# Fitting an antibody to a molybdopterin synthase sulfur carrier subunit

An exposed strand offers backbone hydrogen bonds, hydrophobic side chains offer surfaces to bury, and charged residues are costly to cover without a partner. This site on the molybdopterin synthase sulfur carrier subunit, from unclassified Euryarchaeota, confronted an antibody Fv with all three at once. The structures and binding effects described here were computed, and would need testing in the laboratory.

Target sequence: MNDAGGVKITLLAFGPLAETLNWKRNELTVPHSTKIDAVLRILEIDEWKSQGLLVAINGLRCGFEAELGQGDELALLPPVSGG

Starting antibody: VH: QVQLVQSGAEVKKPGSSVKVSCKASGGKLRIRNISWVRQAPGQGLEWMGWILDPDVPPNYAQKFQGRVIITADESSNTAYMELNSLKSEDTAVYYCAKLRPLTSKGTGSSLRLIIPIWGQGTMVTVSS VL: DIVLTQTPLSLPVSLGDQASISCRSSQSLEDSNGDNYLHWYLQKPGQSPKLLIYKASNRESGVPDRFSGSGSGTDFTLKISRVEAEDLGVYFCSQNGDFDYYTFGAGTKLELK

Predicted starting complex, target first:
């Protein structure tokens, strides 16, 4: 997607998710009005939702239906490993 | 093993349309993203466009804008490419290919997707 | 549009030869971290393309170590240290420096003398 059709976001991965992805920080360009849910599917990590994954845009917790904008920082917060 | 299986060869007249299907089978592959690439006889590869997710609008190469429609149906695990207003120069083998995220080593690296899994190809011949 | 120029277009070899294929990009494919978004595929007769090398120098799983990729920026090379019969076919370089855009080279046909 070119600049007219897309937005650039920063992805932050934590804990076991960062280990699975093999990165802690990355960038992704997505079409305008792309929802977090779609980003999870693009990254092939949408199954983490049923395992308690939480997400935040620019430090504010939100739902998976939230739309991403230019320059947004999307944090991917897996649950704390509990015994 | 995971496979992308495409519909059979087609012979079409100029001005008509073709719709090629691409079904994922074997393993746990789900069709949520797909890219389409074509290859005219004896020629190189030409990217046509992709859909990254069923809920995201497709992205088409400029050459095909207005003539190509790419869709994905997760419930049937099948993707489609429809090319309209066919011309003789559209004679080619059409490949579907699934995208895979590349791993990155560094902070601030841009995420990229690569095309490692290709269907077997579908020959579309456009002739009078 | 980013154009990839491959040379040579045809490369006759004998089995056991070393082979070298060049791909030149009209724009740098290197990002700020030094990653180069140039990839190599092999298409054997009657088959779909298969990925060999990604990000200039990383071999895909299952690809023999006689294949190696090198280069950065605009100039890239694929080398085969000892050509085997199964290596014959057409080699394509490709690039995806931008998320939503792919370009392919015209291909290099590796064939027996």
């Amino acid at each position: 997607m070119n600049d007219a059709g897309g937005v650039k976001i920063t992805l932050l991965a934590f804990g076991p998710l960062a280990e699975t992805l093999n990165w802690k920080r990355n960038e992704l360009t997505v079409p305008h009005s792309t929802k977090i849910d779609a980003v999870l599917r693009i990254l092939e990590i949408d199954e983490w939702k049923s395992q308690g994954l939480l997400v935040a845009i620019n430090g504010l917790r939100c739902g998976f239906e939230a739309e991403l904008g230019q320059g947004d920082e999307l944090a991917l917060l897996p649950p704390v490993s509990g015994g | 093993q995971v496979q992308l299986v495409q519909s059979g060869a087609e012979v079409k007249k100029p001005g008509s349309s073709v719709k090629v299907s691409c079904k994922a089978s074997g393993g746990k592959l789900r069709i949520r993203n797909i890219s389409w690439v074509r290859q005219a006889p004896g020629q190189g590869l030409e990217w046509m466009g992709w859909i990254l997710d069923p809920d995201v609008p497709p992205n088409y190469a400029q050459k095909f804008q207005g003539r190509v429609i790419i869709t994905a149906d997760e419930s049937s695990n099948t993707a489609y490419m429809e090319l309209n207003s066919l011309k003789s120069e559209d004679t080619a083998v059409y490949y579907c290919a699934k995208l895979r995220p590349l791993t990155s080593k560094g902070t601030g690296s841009s995420l990229r997707l690569i095309i490692p899994i290709w269907g077997q190809g579908t020959m579309v011949t456009v002739s009078s | 549009d980013i154009v990839l120029t491959q040379t040579p277009l045809s490369l006759p070899v004998s089995l056991g030869d070393q082979a070298s294929i060049s791909c030149r990009s009209s724009q740098s494919l290197e990002d700020s971290n030094g990653d180069n978004y140039l990839h190599w595929y092999l298409q054997k007769p009657g088959q779909s393309p298969k990925l060999l090398i990604y990000k200039a120098s990383n071999r895909e799983s299952g690809v023999p170590d006689r294949f190696s990729g090198s280069g950065s920026g605009t100039d890239f090379t694929l080398k085969i240290s000892r050509v085997e019969a199964e290596d014959l076919g057409v080699y394509f370089c490709s690039q995806n420096g931008d998320f939503d855009y792919y370009t392919f080279g015209a291909g290099t046909k590796l064939e027996l003398k």

Numbering runs sequentially along each chain, without an antibody numbering scheme. Initially, the heavy-chain CDR-H3 loop lay along the target strand around Glu27, while heavy-chain Arg32, Asp53 and Asp55 met charges on a target helix. Light-chain Phe99 rested on target Thr29. Each design was made from the best so far, called the reference, and compared with it.

Design 1. Mutating heavy-chain Asn59 to Ser and Ser110 to Asp left predicted binding about the same. Position 59, in CDR-H2, had no stable contact either way. In CDR-H3, Asp110 formed a salt bridge with target Lys8 but sat near the negative target Glu27, so attraction and repulsion may have cancelled. Neither mutation was kept.

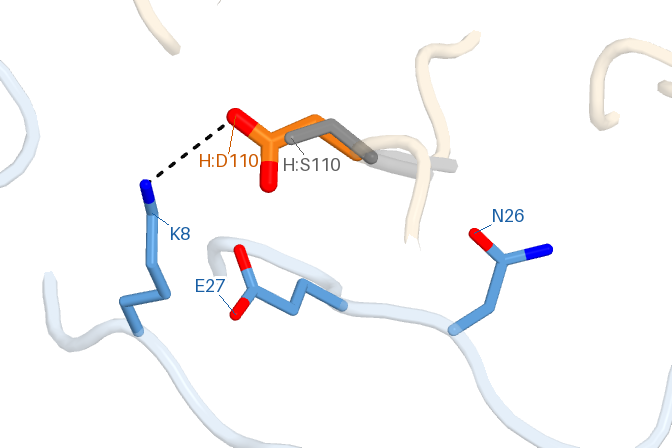
Heavy-chain Ser110 to Asp near target Lys8, Asn26 and Glu27, with the old side chain gray, the new one orange and target residues blue. Throughout, dashed lines are the polar contacts of just the one model drawn; the text follows the consensus of the predictions, so the two can differ.

Design 2. Heavy-chain Ser104 to Thr, Gly106 to Lys and Ser109 to Gly, all in CDR-H3, were together predicted to improve binding. Positions 104 and 106 only grazed the target before and after, and 109 kept its backbone hydrogen bond with target Glu27. These contacts do not explain the gain, though glycine's flexibility might ease strand pairing. This became the reference.

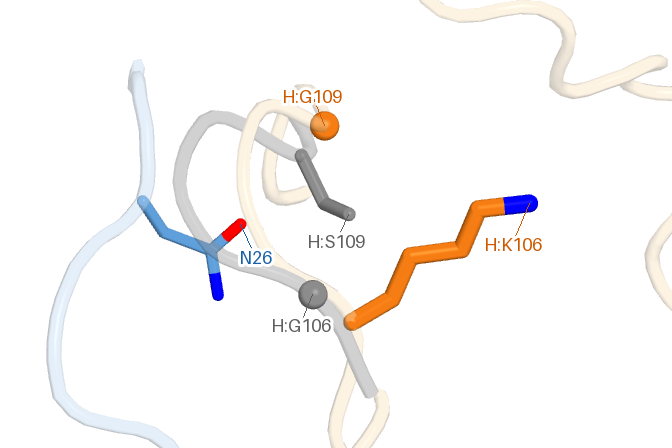
Heavy-chain Ser109 to Gly and Gly106 to Lys beside target Asn26.

Design 3. Heavy-chain Leu111 to Ile came out ahead in the prediction and was carried forward. Both side chains nestled against target Trp23, Asn26, Leu28 and Leu43, with a backbone bond to Glu27. Isoleucine branches close to the backbone and favors strand geometry, which may have steadied CDR-H3. Nearby, heavy-chain Lys105 gained a backbone hydrogen bond to target Asn26.

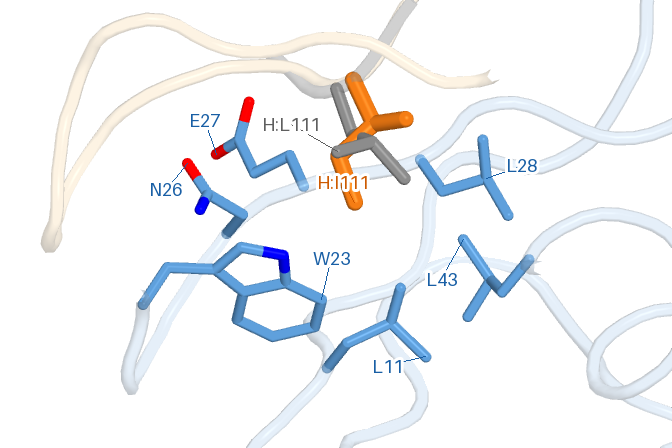
Heavy-chain Leu111 to Ile among target Trp23, Asn26, Leu28 and Leu43.

Design 4. Heavy-chain Gly108 to His with light-chain Phe99 to Arg was predicted to impair binding. His108 lost glycine's backbone bond with target Arg25. In CDR-L3, Phe99 had covered target Gly5, Gly6 and Thr29 through Pro31, whereas arginine, probably too polar for that patch, found no lasting contact. Either loss could have been responsible, and both mutations were dropped.

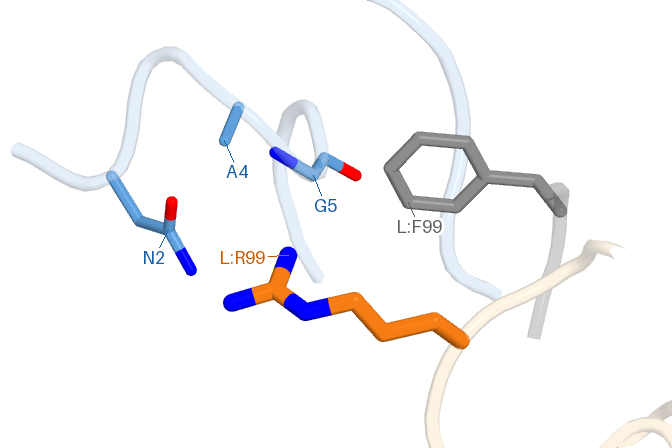
Light-chain Phe99 to Arg near target Asn2, Ala4 and Gly5, with the old binder overlaid on the new pose.

Design 5. With heavy-chain Asp53 to Tyr and Pro101 to Lys, the antibody came out far behind in the prediction. Asp53, in CDR-H2, had touched target Ala38 and paired with Arg41, while Pro101, in CDR-H3, had leaned on target Leu43 and Glu44. Losing a matched charge or a rigid ring could be costly, but the variant could not be placed reliably, leaving its contacts unknown. The reference stood.

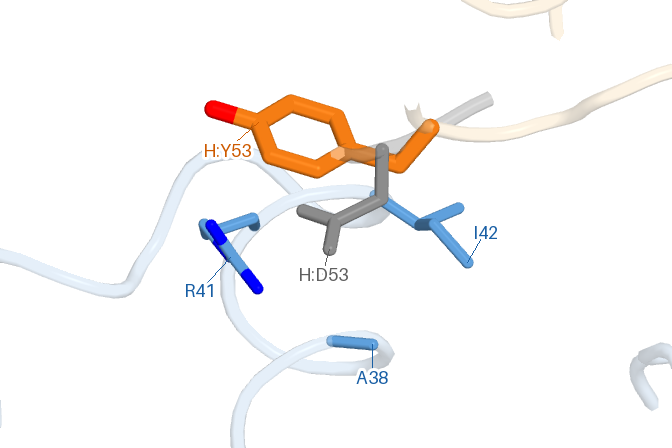
Heavy-chain Asp53 to Tyr with target Ala38, Arg41 and Ile42.

Design 6. Heavy-chain Pro57 to Glu and Gly109 to Tyr, plus light-chain Phe99 to Leu, made binding far less likely, by the model. Previously, Pro57 had brushed target Met1, Gly109 had hydrogen-bonded to the target strand, and Phe99 had covered the patch around target Thr29. No trustworthy arrangement emerged, so crowding at 109 and reduced packing at 99 are only guesses. Nothing was kept.

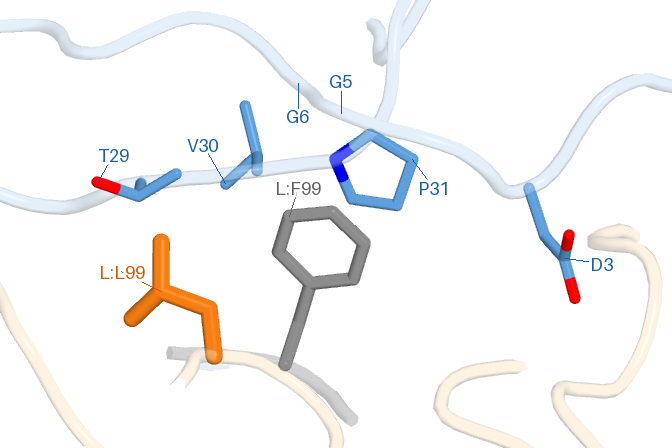
Light-chain Phe99 to Leu near target Gly5, Gly6, Thr29 and Pro31, with the variant overlaid on the earlier pose.

Design 7. Heavy-chain Arg32 to Asn, Asp55 to Ser and Gly109 to Met proved inferior by the score and were discarded. In CDR-H1, position 32 traded a salt bridge with target Asp46 for a hydrogen bond to the backbone of target Arg41. Ser55 gave up the salt bridge to that arginine, while Met109 retained its backbone bonds. Poorer charge pairing is a plausible cause, though no mutation was isolated.

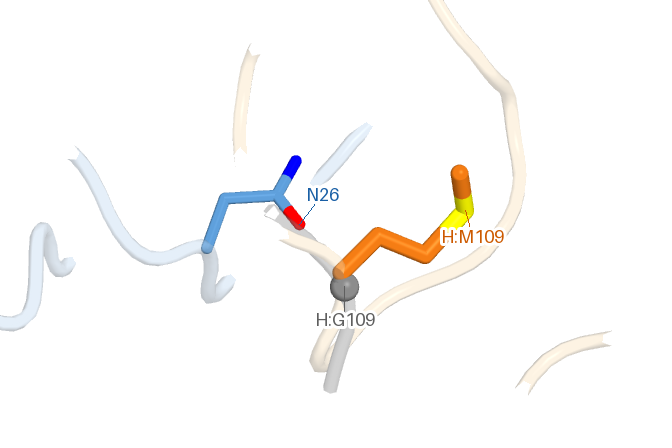
Heavy-chain Gly109 to Met beside target Asn26.

Design 8. Heavy-chain Thr107 to Val and light-chain Asp100 to Asn were predicted to boost binding. Valine replaces threonine's hydroxyl with a methyl, and it settled against target Arg25, which threonine had only skimmed. Asn100 brushed target Met1, where aspartate had made no steady contact. Better packing or the removal of a negative charge may have helped, and both mutations entered the reference.

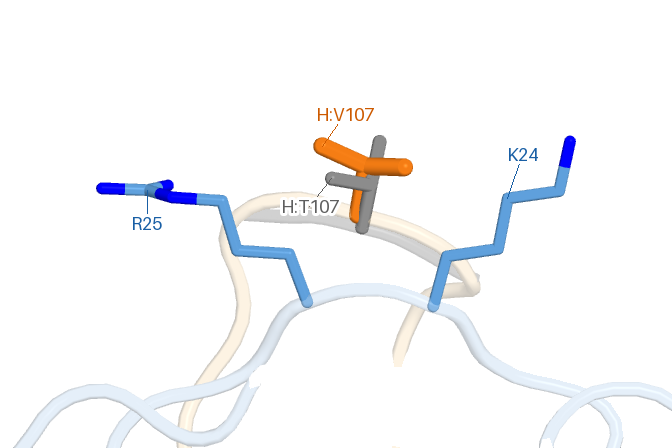
Heavy-chain Thr107 to Val beside target Lys24 and Arg25.

Design 9. Changing heavy-chain Leu102 to Lys and Pro116 to Ala gave a design superior by the score. Neither CDR-H3 position held the target before or after. However, heavy-chain Arg100 gained packing and a salt bridge with target Glu44, and heavy-chain Arg112 paired with target Asp3. That suggests an indirect effect through loop shape. This became the reference.

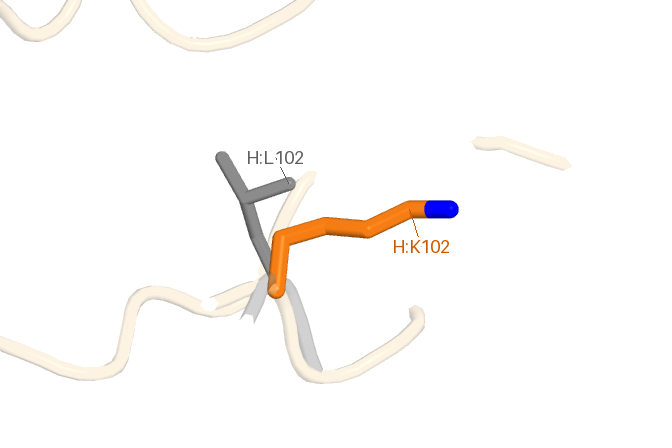
Heavy-chain Leu102 to Lys, with no target residue close enough to draw.

Design 10. Heavy-chain Leu99 to Met came out roughly level in the prediction and was not adopted. This CDR-H3 position lost its faint touch on target Glu44, and heavy-chain Arg100 and Pro101 stopped packing there. Meanwhile, heavy-chain Asn33 and Leu52 gained contacts with target Ile42, apparently an even trade along the helix.

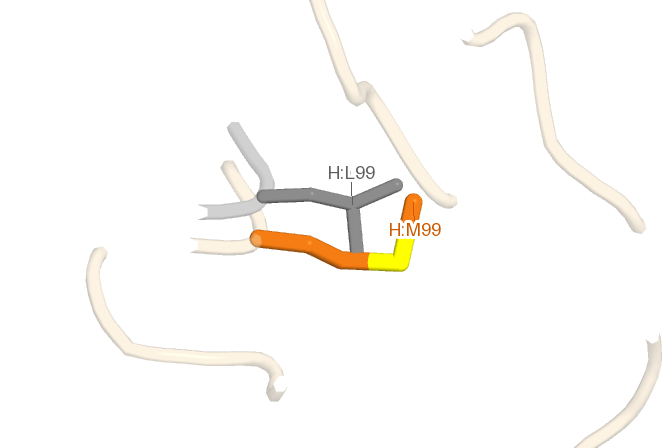
Heavy-chain Leu99 to Met, with no target residue within drawing range.

Design 11. Heavy-chain Thr103 to Ser and Ser110 to Thr made little predicted difference. Without its methyl group, position 103 loosened against target Trp23, while an added methyl at 110 left contact with target Asn26 and Glu27 marginal. Neither methyl appeared decisive, and the reference was unchanged.

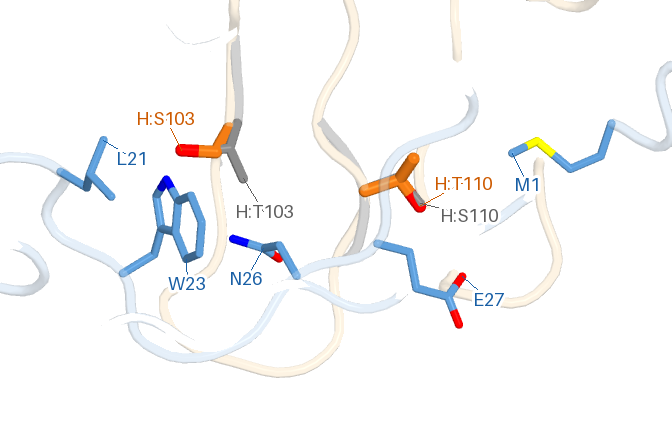
Heavy-chain Thr103 to Ser and Ser110 to Thr near target Trp23, Asn26 and Glu27.

Design 12. Heavy-chain Lys105 to Tyr, combined with light-chain Leu29 to Ile and Phe99 to Gln, was predicted to diminish binding. Position 105 lost its backbone bond to target Asn26, and position 29, in CDR-L1, lost a glancing contact with target Met1. Polar Gln99 preserved none of phenylalanine's broad packing, a likely contributor. All three were set aside.

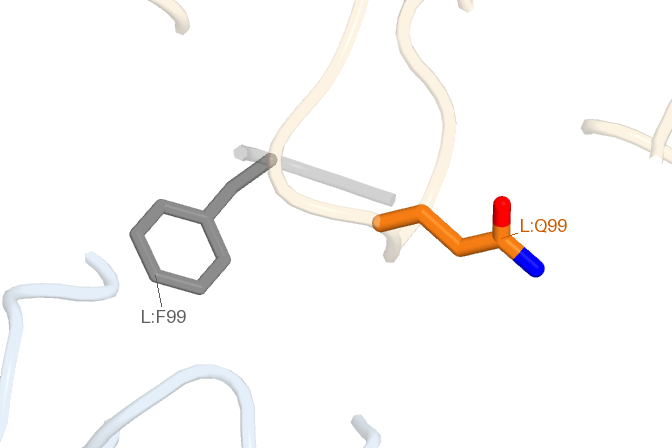
Light-chain Phe99 to Gln, with the old binder overlaid on the new pose and no target residue near enough to draw.

Design 13. Heavy-chain Gly108 to Tyr with light-chain Asp98 to Arg and Phe99 to Tyr fell behind in the prediction and was not kept. Arg98 removed a like-charge encounter with target Asp3 and lay against target Met1, and Tyr99 preserved much of the ring's packing. Tyr108, however, exchanged its backbone bond with target Arg25 for packing, and other CDR-H3 contacts vanished. As in design 4, bulk at 108 may have disturbed the loop.

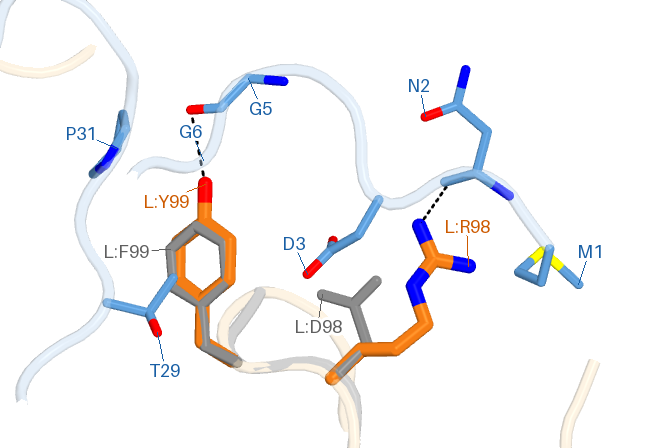
Light-chain Phe99 to Tyr and Asp98 to Arg near target Met1, Asp3, Gly5, Thr29 and Pro31.

Design 14. After heavy-chain Lys105 to Asp and Leu113 to Val, the antibody was less likely to bind, by the model. The backbone bond from 105 to target Asn26 disappeared, as did those hydrogen bonds linking heavy-chain Lys106 to target Asn22 and Lys24. The shorter Val113 scarcely reached target Ile42, where leucine had fitted closely. A shifted loop or thinner packing could explain this, and the reference stayed.

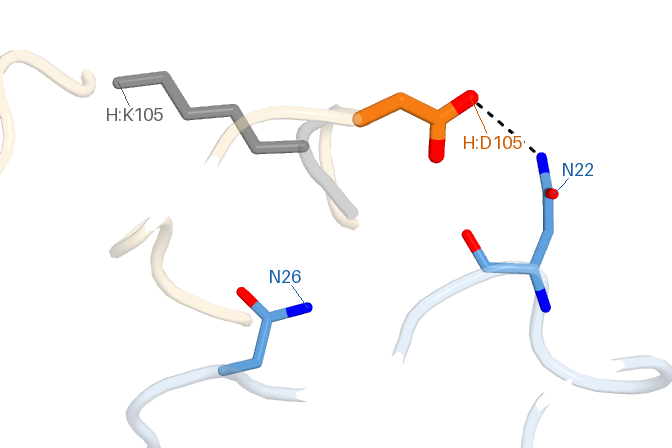
Heavy-chain Lys105 to Asp near target Asn22 and Asn26.

Design 15. Heavy-chain Val56 to Ile and Thr103 to Ser were about equal to the reference by the score. In CDR-H2, the larger Ile56 rested on target Pro31 as valine had, and Ser103 again eased away from target Trp23. Both positions seemed to tolerate small size changes, and neither mutation was retained.

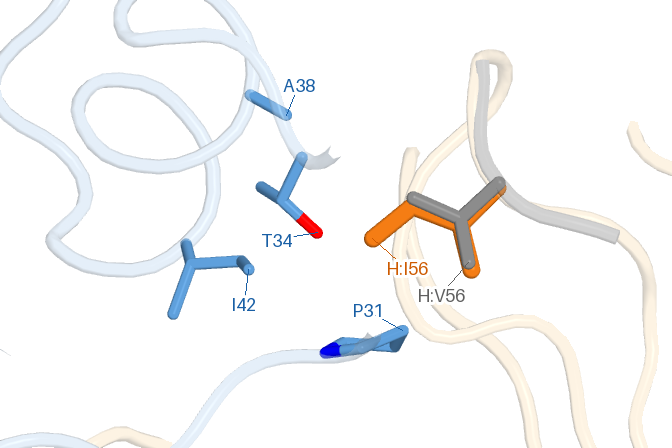
Heavy-chain Val56 to Ile with target Pro31, Thr34, Ala38 and Ile42.

Design 16. Heavy-chain Leu52 to Met and light-chain Gly97 to Trp left predicted binding essentially unchanged. Met52, in CDR-H2, reached target Ile42 as well as Pro31, while Trp97 lost glycine's slight contact with target Met1 and Asp3. A salt bridge from heavy-chain Lys98 to target Glu44 appeared as the one from heavy-chain Arg112 to target Asp3 broke. Gains and losses seemingly balanced, and the reference remained.

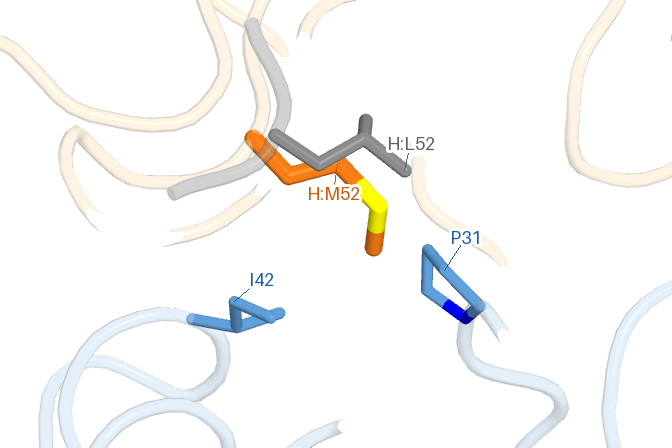
Heavy-chain Leu52 to Met beside target Pro31 and Ile42.

Design 17. Heavy-chain Asp55 to Gly and Thr103 to Tyr produced a near tie in the prediction and were not carried forward. Gly55 surrendered the salt bridge with target Arg41. Tyr103 kept the packing on target Trp23, extended it to Asn22, and hydrogen-bonded to target Asn22 and the Leu21 backbone. Those additions may have offset the missing charge, although contacts also shifted elsewhere.

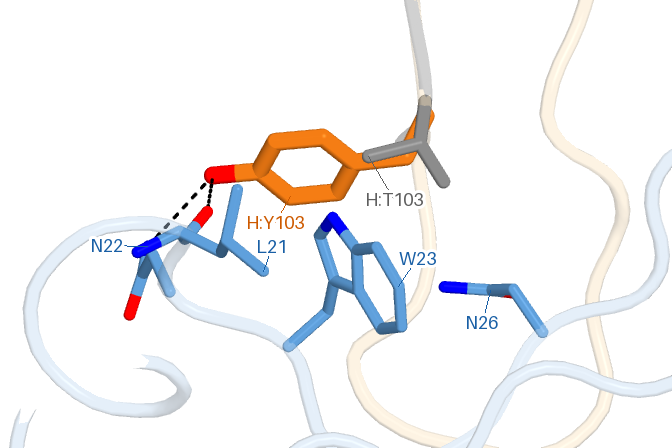
Heavy-chain Thr103 to Tyr among target Leu21, Asn22, Trp23 and Asn26.

The best overall was design 9, which came out far ahead of the start in the prediction, with a confidently modelled interface. It carried heavy-chain Leu102 to Lys, Ser104 to Thr, Gly106 to Lys, Thr107 to Val, Ser109 to Gly, Leu111 to Ile and Pro116 to Ala, plus light-chain Asp100 to Asn.

Final antibody: VH: QVQLVQSGAEVKKPGSSVKVSCKASGGKLRIRNISWVRQAPGQGLEWMGWILDPDVPPNYAQKFQGRVIITADESSNTAYMELNSLKSEDTAVYYCAKLRPKTTKKVGGSIRLIIAIWGQGTMVTVSS VL: DIVLTQTPLSLPVSLGDQASISCRSSQSLEDSNGDNYLHWYLQKPGQSPKLLIYKASNRESGVPDRFSGSGSGTDFTLKISRVEAEDLGVYFCSQNGDFNYYTFGAGTKLELK

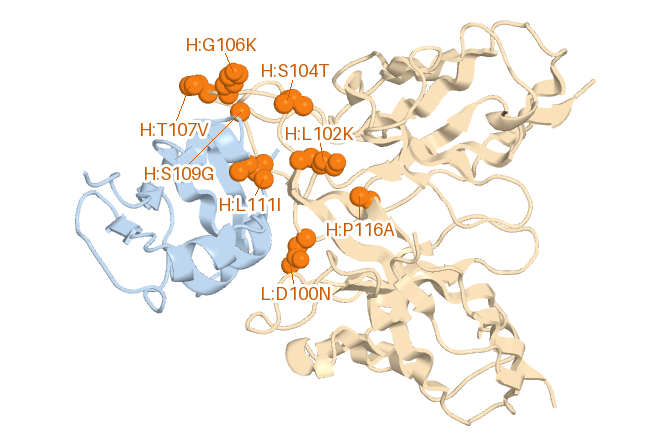
The final complex, with the target pale blue, the antibody pale orange and side chains that differ from the start as orange spheres.

For this target, the predictions favored a CDR-H3 whose backbone follows target Lys24 through Glu27. On the heavy chain, that meant glycines at 108 and 109, valine at 107 against target Arg25, and leucine at 113 reaching target Ile42. Heavy-chain Ile111, among target Trp23, Leu28 and Leu43, was the only gain traced to a single mutation.

Around that loop, they favored aromatic light-chain Phe99 over the patch from target Gly5 and Gly6 to Pro31. They also favored complementary charges on the helix: heavy-chain Arg32, Asp53 and Arg100 facing target Asp46, Arg41 and Glu44, respectively. The changes to avoid, each tested only in combination, were bulk at heavy-chain 108 or 109, replacement of heavy-chain Lys105 or light-chain Phe99, and loss of the helix contacts made by heavy-chain Arg32, Asp53, Pro101 or Leu113.